Varying a nanobody against a helix-turn-helix domain-containing protein

The target, a helix-turn-helix domain-containing protein or one domain of it: MYLTIEETAEYLSMPAAAVEKLVQQKKIRAIFDGEQYLIYKEQFKTHLEQMEKYKRLVEEVLNEPIPEDRDIKDED

The starting binder, a nanobody of 117 residues: QVQLQESGGGLVQPGGSLRLSCAASGSISDYNSVGWYRQAPGKQRELVAAIDDGGDTLYADSVKGRFTISRDNAKNTVYLQMNSLKPEDTAVYYCTATYGAKGKQYWGQGTQVTVSS

Here is the predicted structure of the unmutated complex.
């Protein structure tokens, strides 16, 4: 079952912007369908330790300093 | 930037098979996903198949059960095995690699697949 970024954010109880960053950092696997990323839900089905991992990654993403231009650079 | 080069296209009869290959100039493991699109004359380009770094795949409904995407990270190559080909599969097939939060896509030049008697 594939979820959008917003649906994944609801499923993991985190902000959609955090899911986007985790996708960009390849900490969440996703496939682009030509319009949006689709995220296979089963990658989160493992044990409680995986859920705690994603909670910690969200905290790190939200507390990061002003980001480098790397993401913007790839758009140019 | 990655450069992508497709090969393996050609003319085949209905019911036949072809295997497409896509050689990448860099590591395909650096991308969120890699895959294949196709565009037939007069139609919009459509996703055929994609695969992420963990091996999860996505297929268009029209090719499920007939096409198989795979990747070889050591060779930086993506494959599309096409079986039971139909005339409606006739298109230019493009290899893609997708990167970043906005899904920026890098494209090959395309390889023609023609399914005709």
């Amino acid at each position: 079952m594939y979820l959008t970024i917003e649906e994944t954010a609801e499923y993991l109880s985190m902000p959609a912007a955090a899911v986007e960053k985790l996708v960009q950092q390849k900490k969440i696997r996703a496939i682009f369908d030509g319009e949006q990323y689709l995220i296979y839900k089963e990658q989160f089905k493992t044990h409680l330790e995986q859920m705690e991992k994603y909670k910690r990654l969200v905290e790190e993403v939200l507390n990061e300093p002003i980001p480098e231009d790397r993401d913007i650079k790839d758009e140019d | 930037q990655v450069q992508l080069q497709e090969s393996g296209g050609g003319l085949v009869q209905p019911g036949g098979s072809l295997r497409l290959s896509c050689a990448a100039s860099g590591s395909i493991s650096d991308y969120n996903s890699v895959g294949w699109y196709r565009q037939a004359p007069g139609k919009q380009r459509e996703l055929v198949a994609a695969i992420d770094d963990g091996g999860d795949t996505l297929y268009a409904d029209s090719v499920k059960g007939r096409f198989t995407i795979s990747r070889d990270n050591a060779k930086n190559t993506v494959y599309l095995q096409m079986n039971s080909l139909k005339p409606e599969d006739t298109a230019v097939y493009y290899c893609t690699a997708t990167y970043g939060a906005k899904g920026k896509q890098y494209w090959g030049q395309g390889t023609q697949v023609t399914v005709s008697s």

The site ran from target helix residues Val23 and Gln24, through a loop spanning Lys26 to Gly34, to strand residues Tyr37 and Tyr40, with Tyr2 alongside. It offered positive charges at Lys26 and Arg29 and nonpolar surface at Ile31 and Phe32. The nanobody met it with its three binding loops, CDR1, CDR2 and CDR3, and part of its framework. Numbering is sequential along each chain, not by an antibody scheme, and all replacements were in the binder. Every structure and outcome here was computed, and no binding was measured.

The first variant, Asn32Ser + Gly103Val, ranked lower than the starting design. In CDR1, binder Asn32 had hydrogen-bonded to the backbone of target Val23 and lain against target Tyr37, while Gly103 in CDR3 only grazed the target. Serine may have been too short for that role, but the variant could not be placed reliably on the target, leaving its contacts unknown.

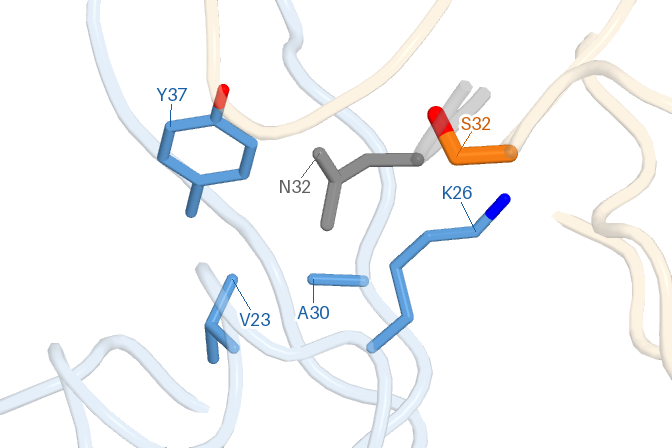
Asn32Ser near target Val23 and Tyr37, with the old side chain gray, the new one orange and target residues blue. Here and below, any dashes link polar atoms that lie close in one sampled model; a bond that most other predictions lack is treated as absent in the text.

Tyr31Glu + Asp56Trp + Thr98Val was expected to hurt, and gave no dependable complex. Binder Asp56 in CDR2 had formed a salt bridge with target Arg29 and rested on target Tyr40, and tryptophan exchanged its charge for bulk. The other replacements altered binder Tyr31, whose backbone bonded to target Lys26, and binder Thr98, which lay against target Phe32 and Tyr37.

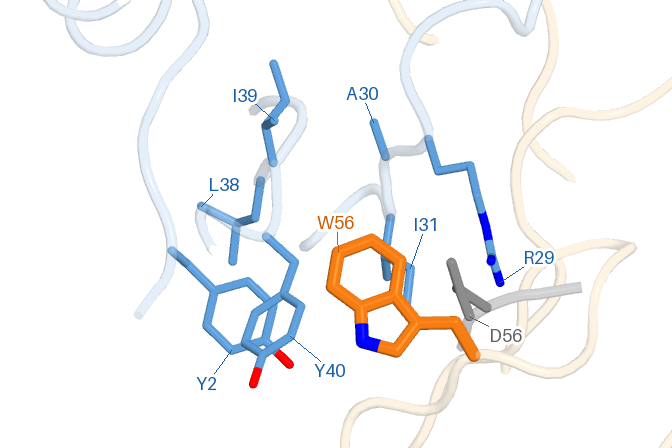
Asp56Trp with target Tyr2, Arg29, Ile31 and Tyr40.

Ala50Trp + Leu58Met, both in CDR2, ranked lower. Binder Ala50 had just reached target Ile31, and binder Leu58 had nestled against target Tyr2 and Ile31. Tryptophan may have crowded this patch, though the binding geometry was too uncertain to tell.

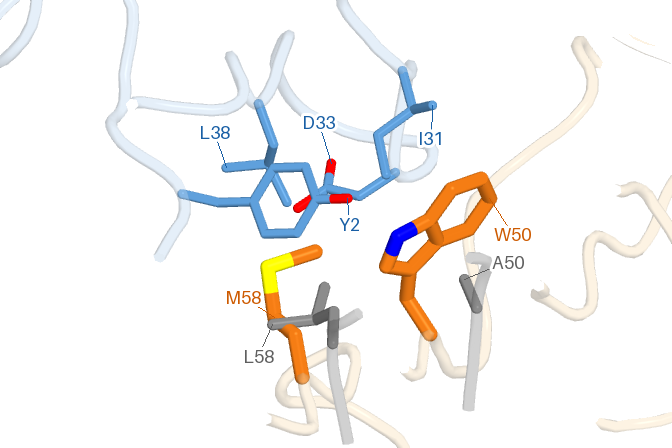
Leu58Met and Ala50Trp with target Tyr2, Ile31, Asp33 and Leu38.

Tyr31Arg + Ala50Asn + Gly100Arg was expected to hurt, and its position on the target was unresolved. Binder Tyr31 and Gly100 had made backbone hydrogen bonds to target Lys26 and Tyr37, respectively. Arginines near Lys26 might have been repelled, and asparagine put a polar group beside target Ile31.

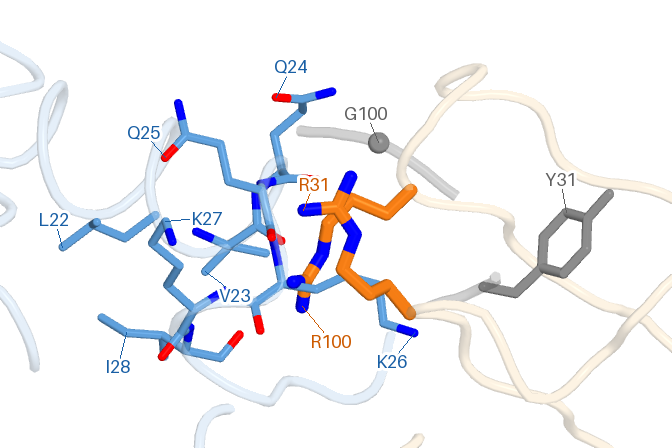
Gly100Arg and Tyr31Arg, laid onto the earlier pose, near target Val23, Gln24 and Lys26.

A lower rank followed Asn32Asp + Thr57Tyr + Lys102Trp. Aspartate lacks the amide with which binder Asn32 could donate a hydrogen bond to the target Val23 backbone, one possible cost. Binder Thr57 had bonded to target Tyr2 through its backbone, and binder Lys102 had brushed target Phe32. No trustworthy arrangement emerged.

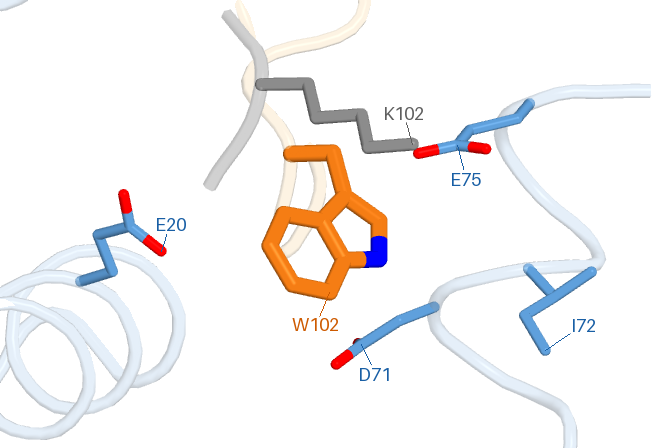
Lys102Trp, laid onto the earlier pose, near target Glu20, Asp71, Ile72 and Glu75.

Tyr31Lys + Ile51Val ranked lower. Binder Ile51 had little contact with target Ile31, and a lysine could in principle keep the backbone bond from position 31 to target Lys26. With the new complex uncertain, the contacts left this result unexplained.

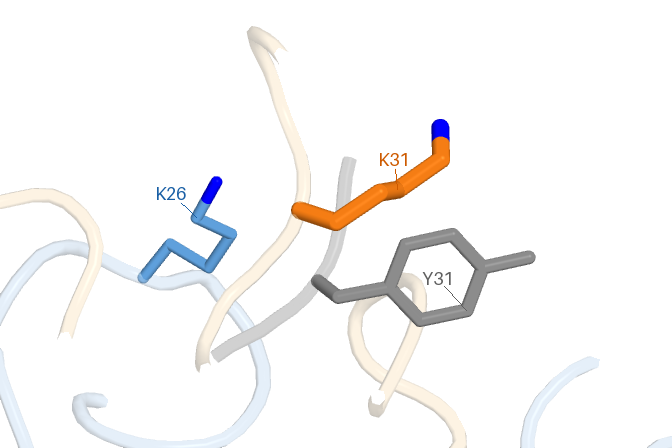
Tyr31Lys, laid onto the earlier pose, beside target Lys26.

Asp53Gln + Asp56Phe + Gly100Ser was expected to hurt. It removed the CDR2 charges that had paired with target Lys26 and Arg29, and added a side chain to the glycine that bonded to target Tyr37. The model found no convincing fit, and the cost could not be apportioned.

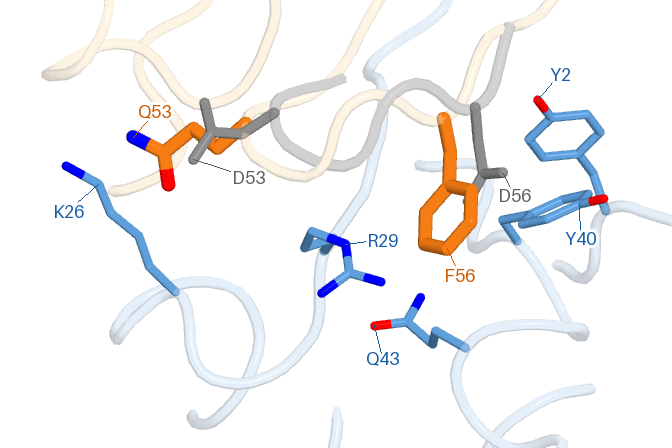
Asp56Phe and Asp53Gln with target Tyr2, Lys26, Arg29 and Tyr40.

Tyr31His + Ser33Leu ranked lower and lacked a reliable placement. Histidine kept a ring at the position bonded to target Lys26. Binder Ser33 had sat against target Ile31, where a larger, wholly nonpolar leucine may have fitted poorly.

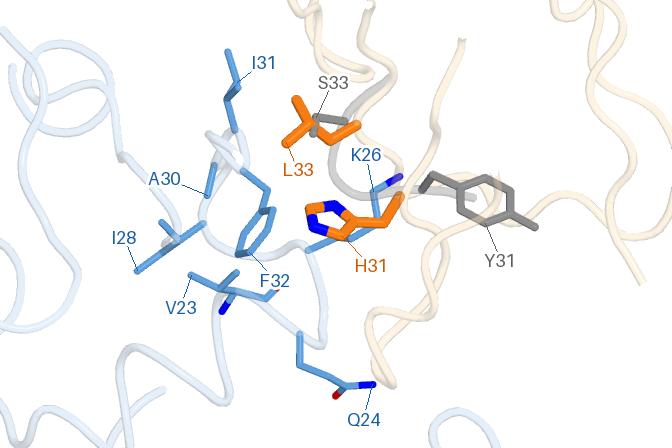
Ser33Leu and Tyr31His, laid onto the earlier pose, near target Lys26, Ile31 and Phe32.

Ala50Ile + Gly54Trp + Gly100Tyr was expected to hurt. These small binder residues had lain by target Ile31, Arg29 and Tyr37, respectively. Enlarging them all may have caused crowding or strained the loops, since glycine allows backbone angles that other residues resist. The resulting contacts were uncertain.

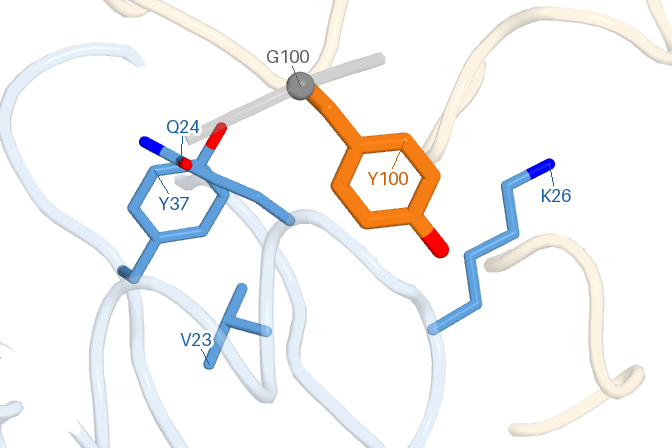
Gly100Tyr with target Val23, Gln24, Lys26 and Tyr37.

Asp56Val + Tyr99Arg ranked higher and became the best design so far. Binder Val56 gave up the salt bridge to target Arg29 but lay against target Tyr2 as well as Tyr40, suggesting that a compact nonpolar group suited these rings. In CDR3, Tyr99 had only skimmed target Tyr37, whereas Arg99 formed a salt bridge with the target's terminal Asp76. Binder Ala101 lost its packing against target Gln24. Either replacement could have supplied the gain.

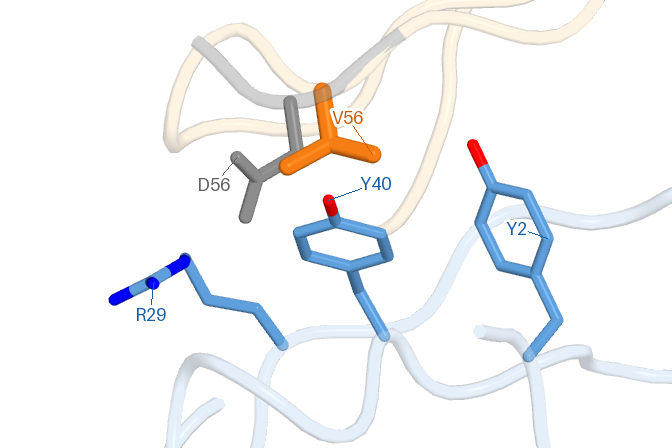
Asp56Val with target Tyr2, Arg29 and Tyr40.

Built on that design, Asp52Tyr + Thr57Gly + Gly103Ala ranked far lower, with no credible docking. Binder Asp52 in CDR2 had fitted against target Arg29 and Ile31, where tyrosine may have been too large. Glycine might also have loosened the binder backbone that bonded to target Tyr2.

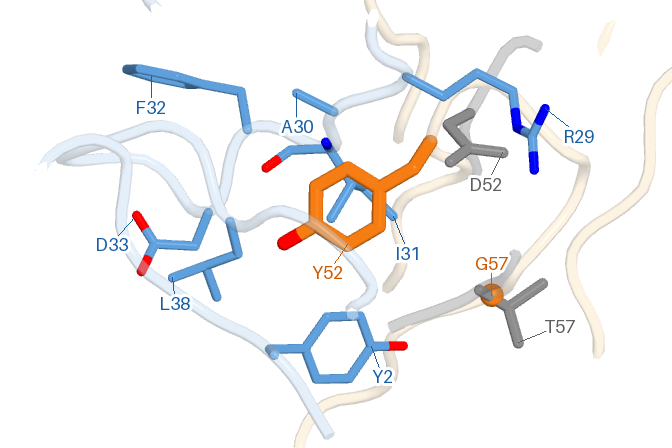
Asp52Tyr and Thr57Gly, laid onto the earlier pose, near target Tyr2, Arg29 and Ile31.

Asp30Arg + Ser33Thr + Gly103Asp was expected to hurt badly. Binder Ser33 had been touching target Ile31 and hydrogen-bonding to the target Phe32 backbone. Threonine kept the hydroxyl but added a branch, while arginine reversed a charge near target Lys26 and aspartate added one near target Phe32. An unresolved complex left the cause open.

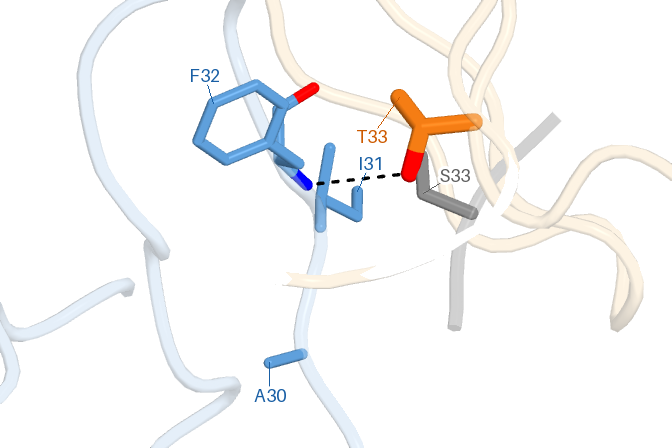
Ser33Thr with target Ala30, Ile31 and Phe32.

Asn32Lys + Lys104Phe ranked far lower and could not be positioned with confidence. Binder Asn32 had been hydrogen-bonding to both the Val23 backbone and Tyr37 of the target, a geometry that a long lysine would be unlikely to reproduce. Binder Lys104 in CDR3 had no stable contact to lose.

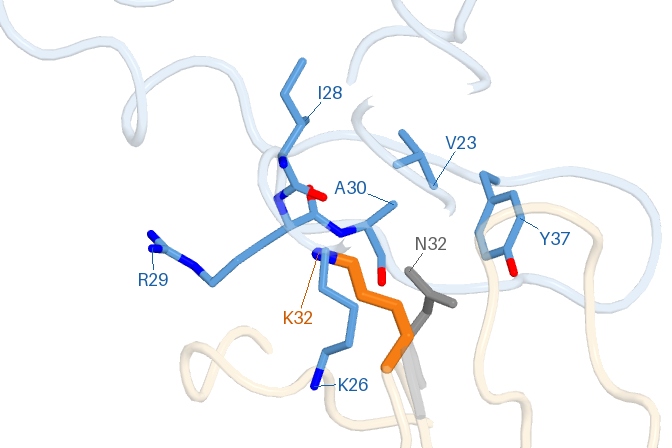
Asn32Lys, laid onto the earlier pose, near target Val23, Lys26 and Tyr37.

Asp53Ser + Arg99Leu + Lys104Glu was expected to hurt. It removed the salt bridges from binder Asp53 to target Lys26 and from binder Arg99 to target Asp76. The new interface was too uncertain to show whether those losses mattered.

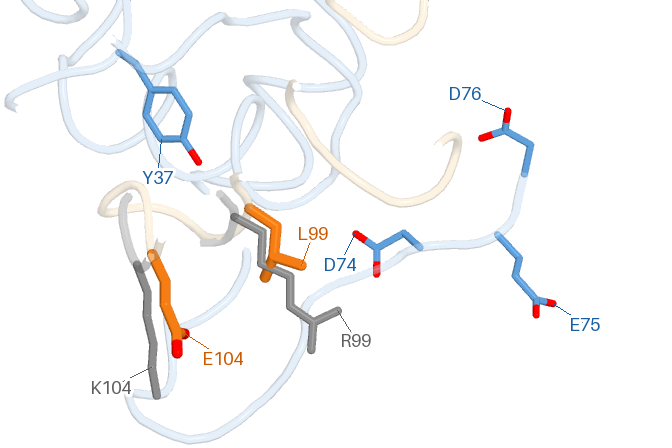
Arg99Leu and Lys104Glu with target Tyr37, Asp74, Glu75 and Asp76.

Asp52Tyr + Ala101Gly ranked far lower, again without a dependable fit. Binder Ala101 had only light contact with target Glu20, Gln24 and Tyr37. A second large drop with Tyr52 strengthened the suspicion that its ring did not suit target Arg29 and Ile31, although it was never tested alone.

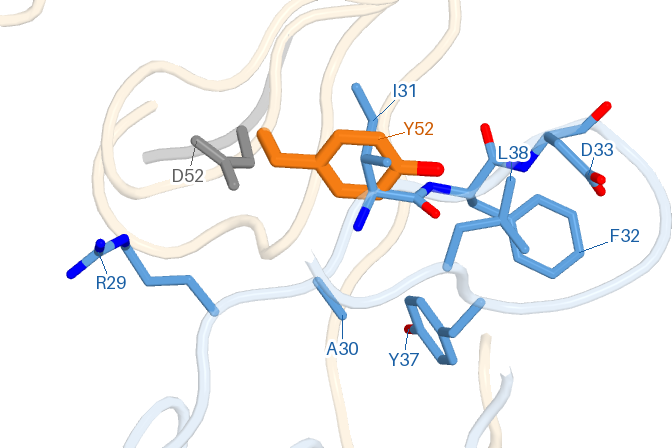
Asp52Tyr, laid onto the earlier pose, near target Arg29, Ile31 and Phe32.

Ser33Asp + Asp53Asn + Arg99Phe was expected to help and became the best design so far. Binder Asp33 kept serine's contact with target Ile31 and its bond to the target Phe32 backbone, where a carboxylate can be a good acceptor. Binder Asn53 lost the salt bridge to target Lys26, and Phe99 traded the one to target Asp76 for packing against target Lys73. Binder Ala101 returned to target Gln24, while the backbones of binder Ser29 and Tyr31 let go of target Lys26. Those salt bridges thus appeared dispensable, though the source of the gain was unclear.

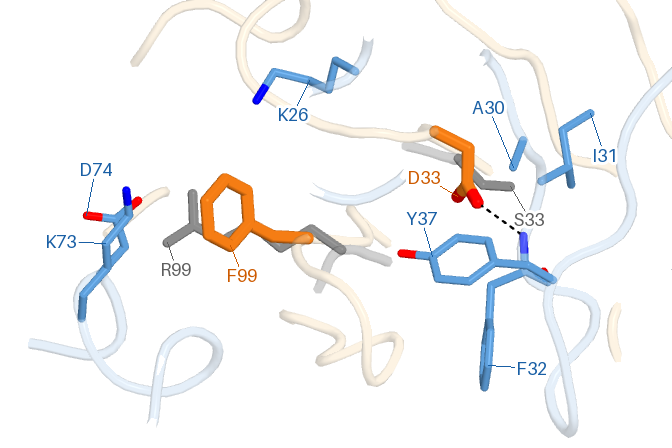
Ser33Asp and Arg99Phe with target Ile31, Phe32, Tyr37 and Lys73.

Adding Ser29Glu + Lys104Glu gave a variant that ranked higher still and was carried forward. Binder Glu29 in CDR1, like the serine, only grazed target Lys26, and position 104 still made no lasting contact, so direct contacts did not explain the gain. Elsewhere, binder Val56 reached target Ile31, binder Leu58 exchanged target Tyr2 for target Asp33, and the binder Phe99 backbone bonded to target Tyr37.

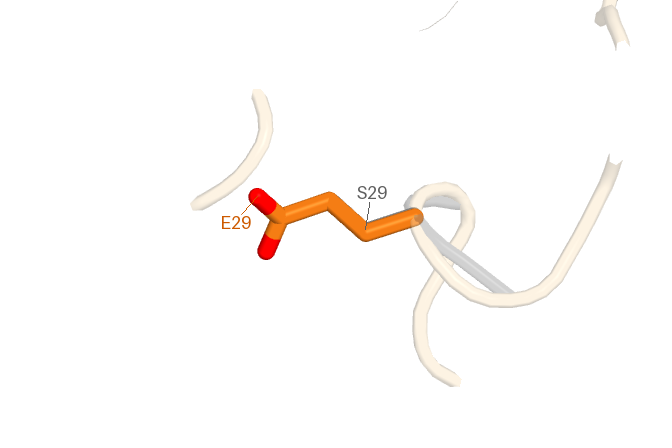
Ser29Glu, with no target residue close enough to be drawn.

Asn53Trp + Leu58Tyr was expected to hurt considerably. Binder Trp53 lay against target Lys26 and Arg29, where asparagine had made little contact. Binder Tyr58 met target Tyr2, Ile31 and Leu38, where leucine had met Ile31 and Asp33. Binder Ala50 and framework Tyr37 also gained contacts, but binder Val56 lost target Tyr2 and Ile31. The larger rings may have displaced a better fit.

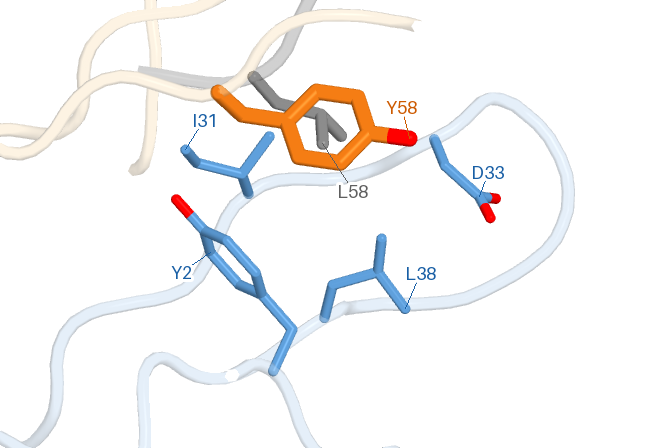
Leu58Tyr with target Tyr2, Ile31, Asp33 and Leu38.

Asn32Leu + Gly103Pro ranked far lower, with its placement unresolved. Leucine resembles asparagine in size but could not keep its hydrogen bond to target Tyr37. Proline may also have constrained CDR3 near target Phe32 and Tyr37.

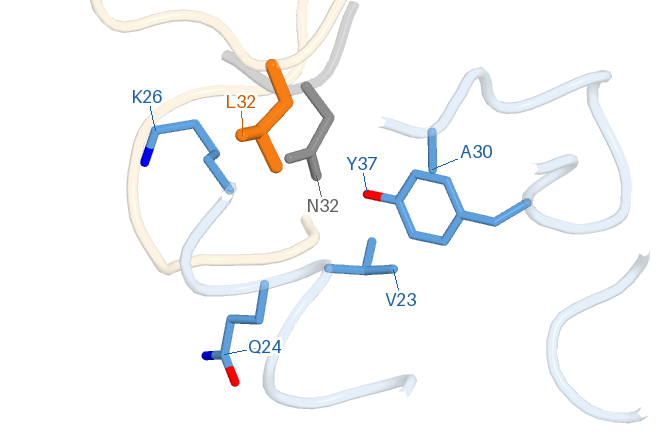
Asn32Leu, laid onto the earlier pose, near target Val23, Lys26 and Tyr37.

The best design overall carried Ser29Glu + Ser33Asp + Asp53Asn + Asp56Val + Tyr99Phe + Lys104Glu. It ranked far higher than the start, and its interface was confidently predicted.

Its sequence: QVQLQESGGGLVQPGGSLRLSCAASGSIEDYNDVGWYRQAPGKQRELVAAIDNGGVTLYADSVKGRFTISRDNAKNTVYLQMNSLKPEDTAVYYCTATFGAKGEQYWGQGTQVTVSS

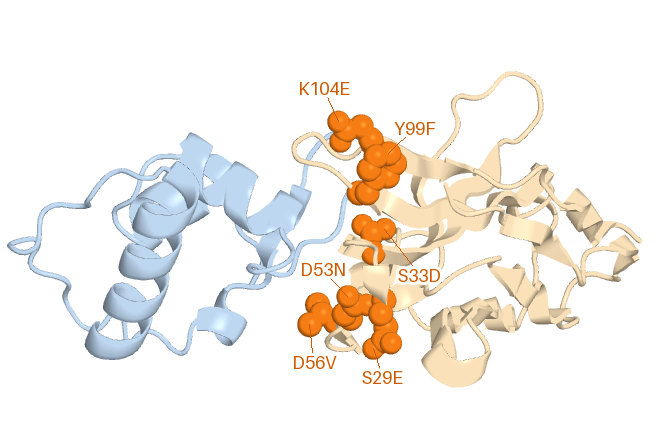
The final complex, with the target pale blue, the binder pale orange and side chains that differ from the start as orange spheres.

The predictions favored a close fit around target Ile31, Phe32 and Tyr37, although no replacement was tested alone. Target Ile31 was covered by short acidic side chains at binder positions 33 and 52 and aliphatic ones at 56 and 58. Binder Asp33 also bonded to the target Phe32 backbone, Asp52 paired with target Arg29, and Val56 lay against target Tyr2 and Tyr40. Target Tyr37 was held by the amide of binder Asn32, the side chain of Thr98 and the backbones of Phe99 and Gly100, while binder Thr98 and Gln105 covered target Phe32.

Around this core, the binder Thr57 backbone bonded to target Tyr2, binder Ala101 met target Gln24, and binder Lys102 paired with target Glu20. Framework Tyr37 and Leu47 met target Gly34 and Asp33, respectively. Salt bridges to target Lys26 and Asp76 appeared optional.

The predictions argued for keeping binder Asn32, Asp52, Gly100 and Gly103, since every variant that replaced them ranked lower, as did those altering Tyr31 or Ala50. They also argued against aromatic bulk in CDR2, where even added contacts came with a much lower rank.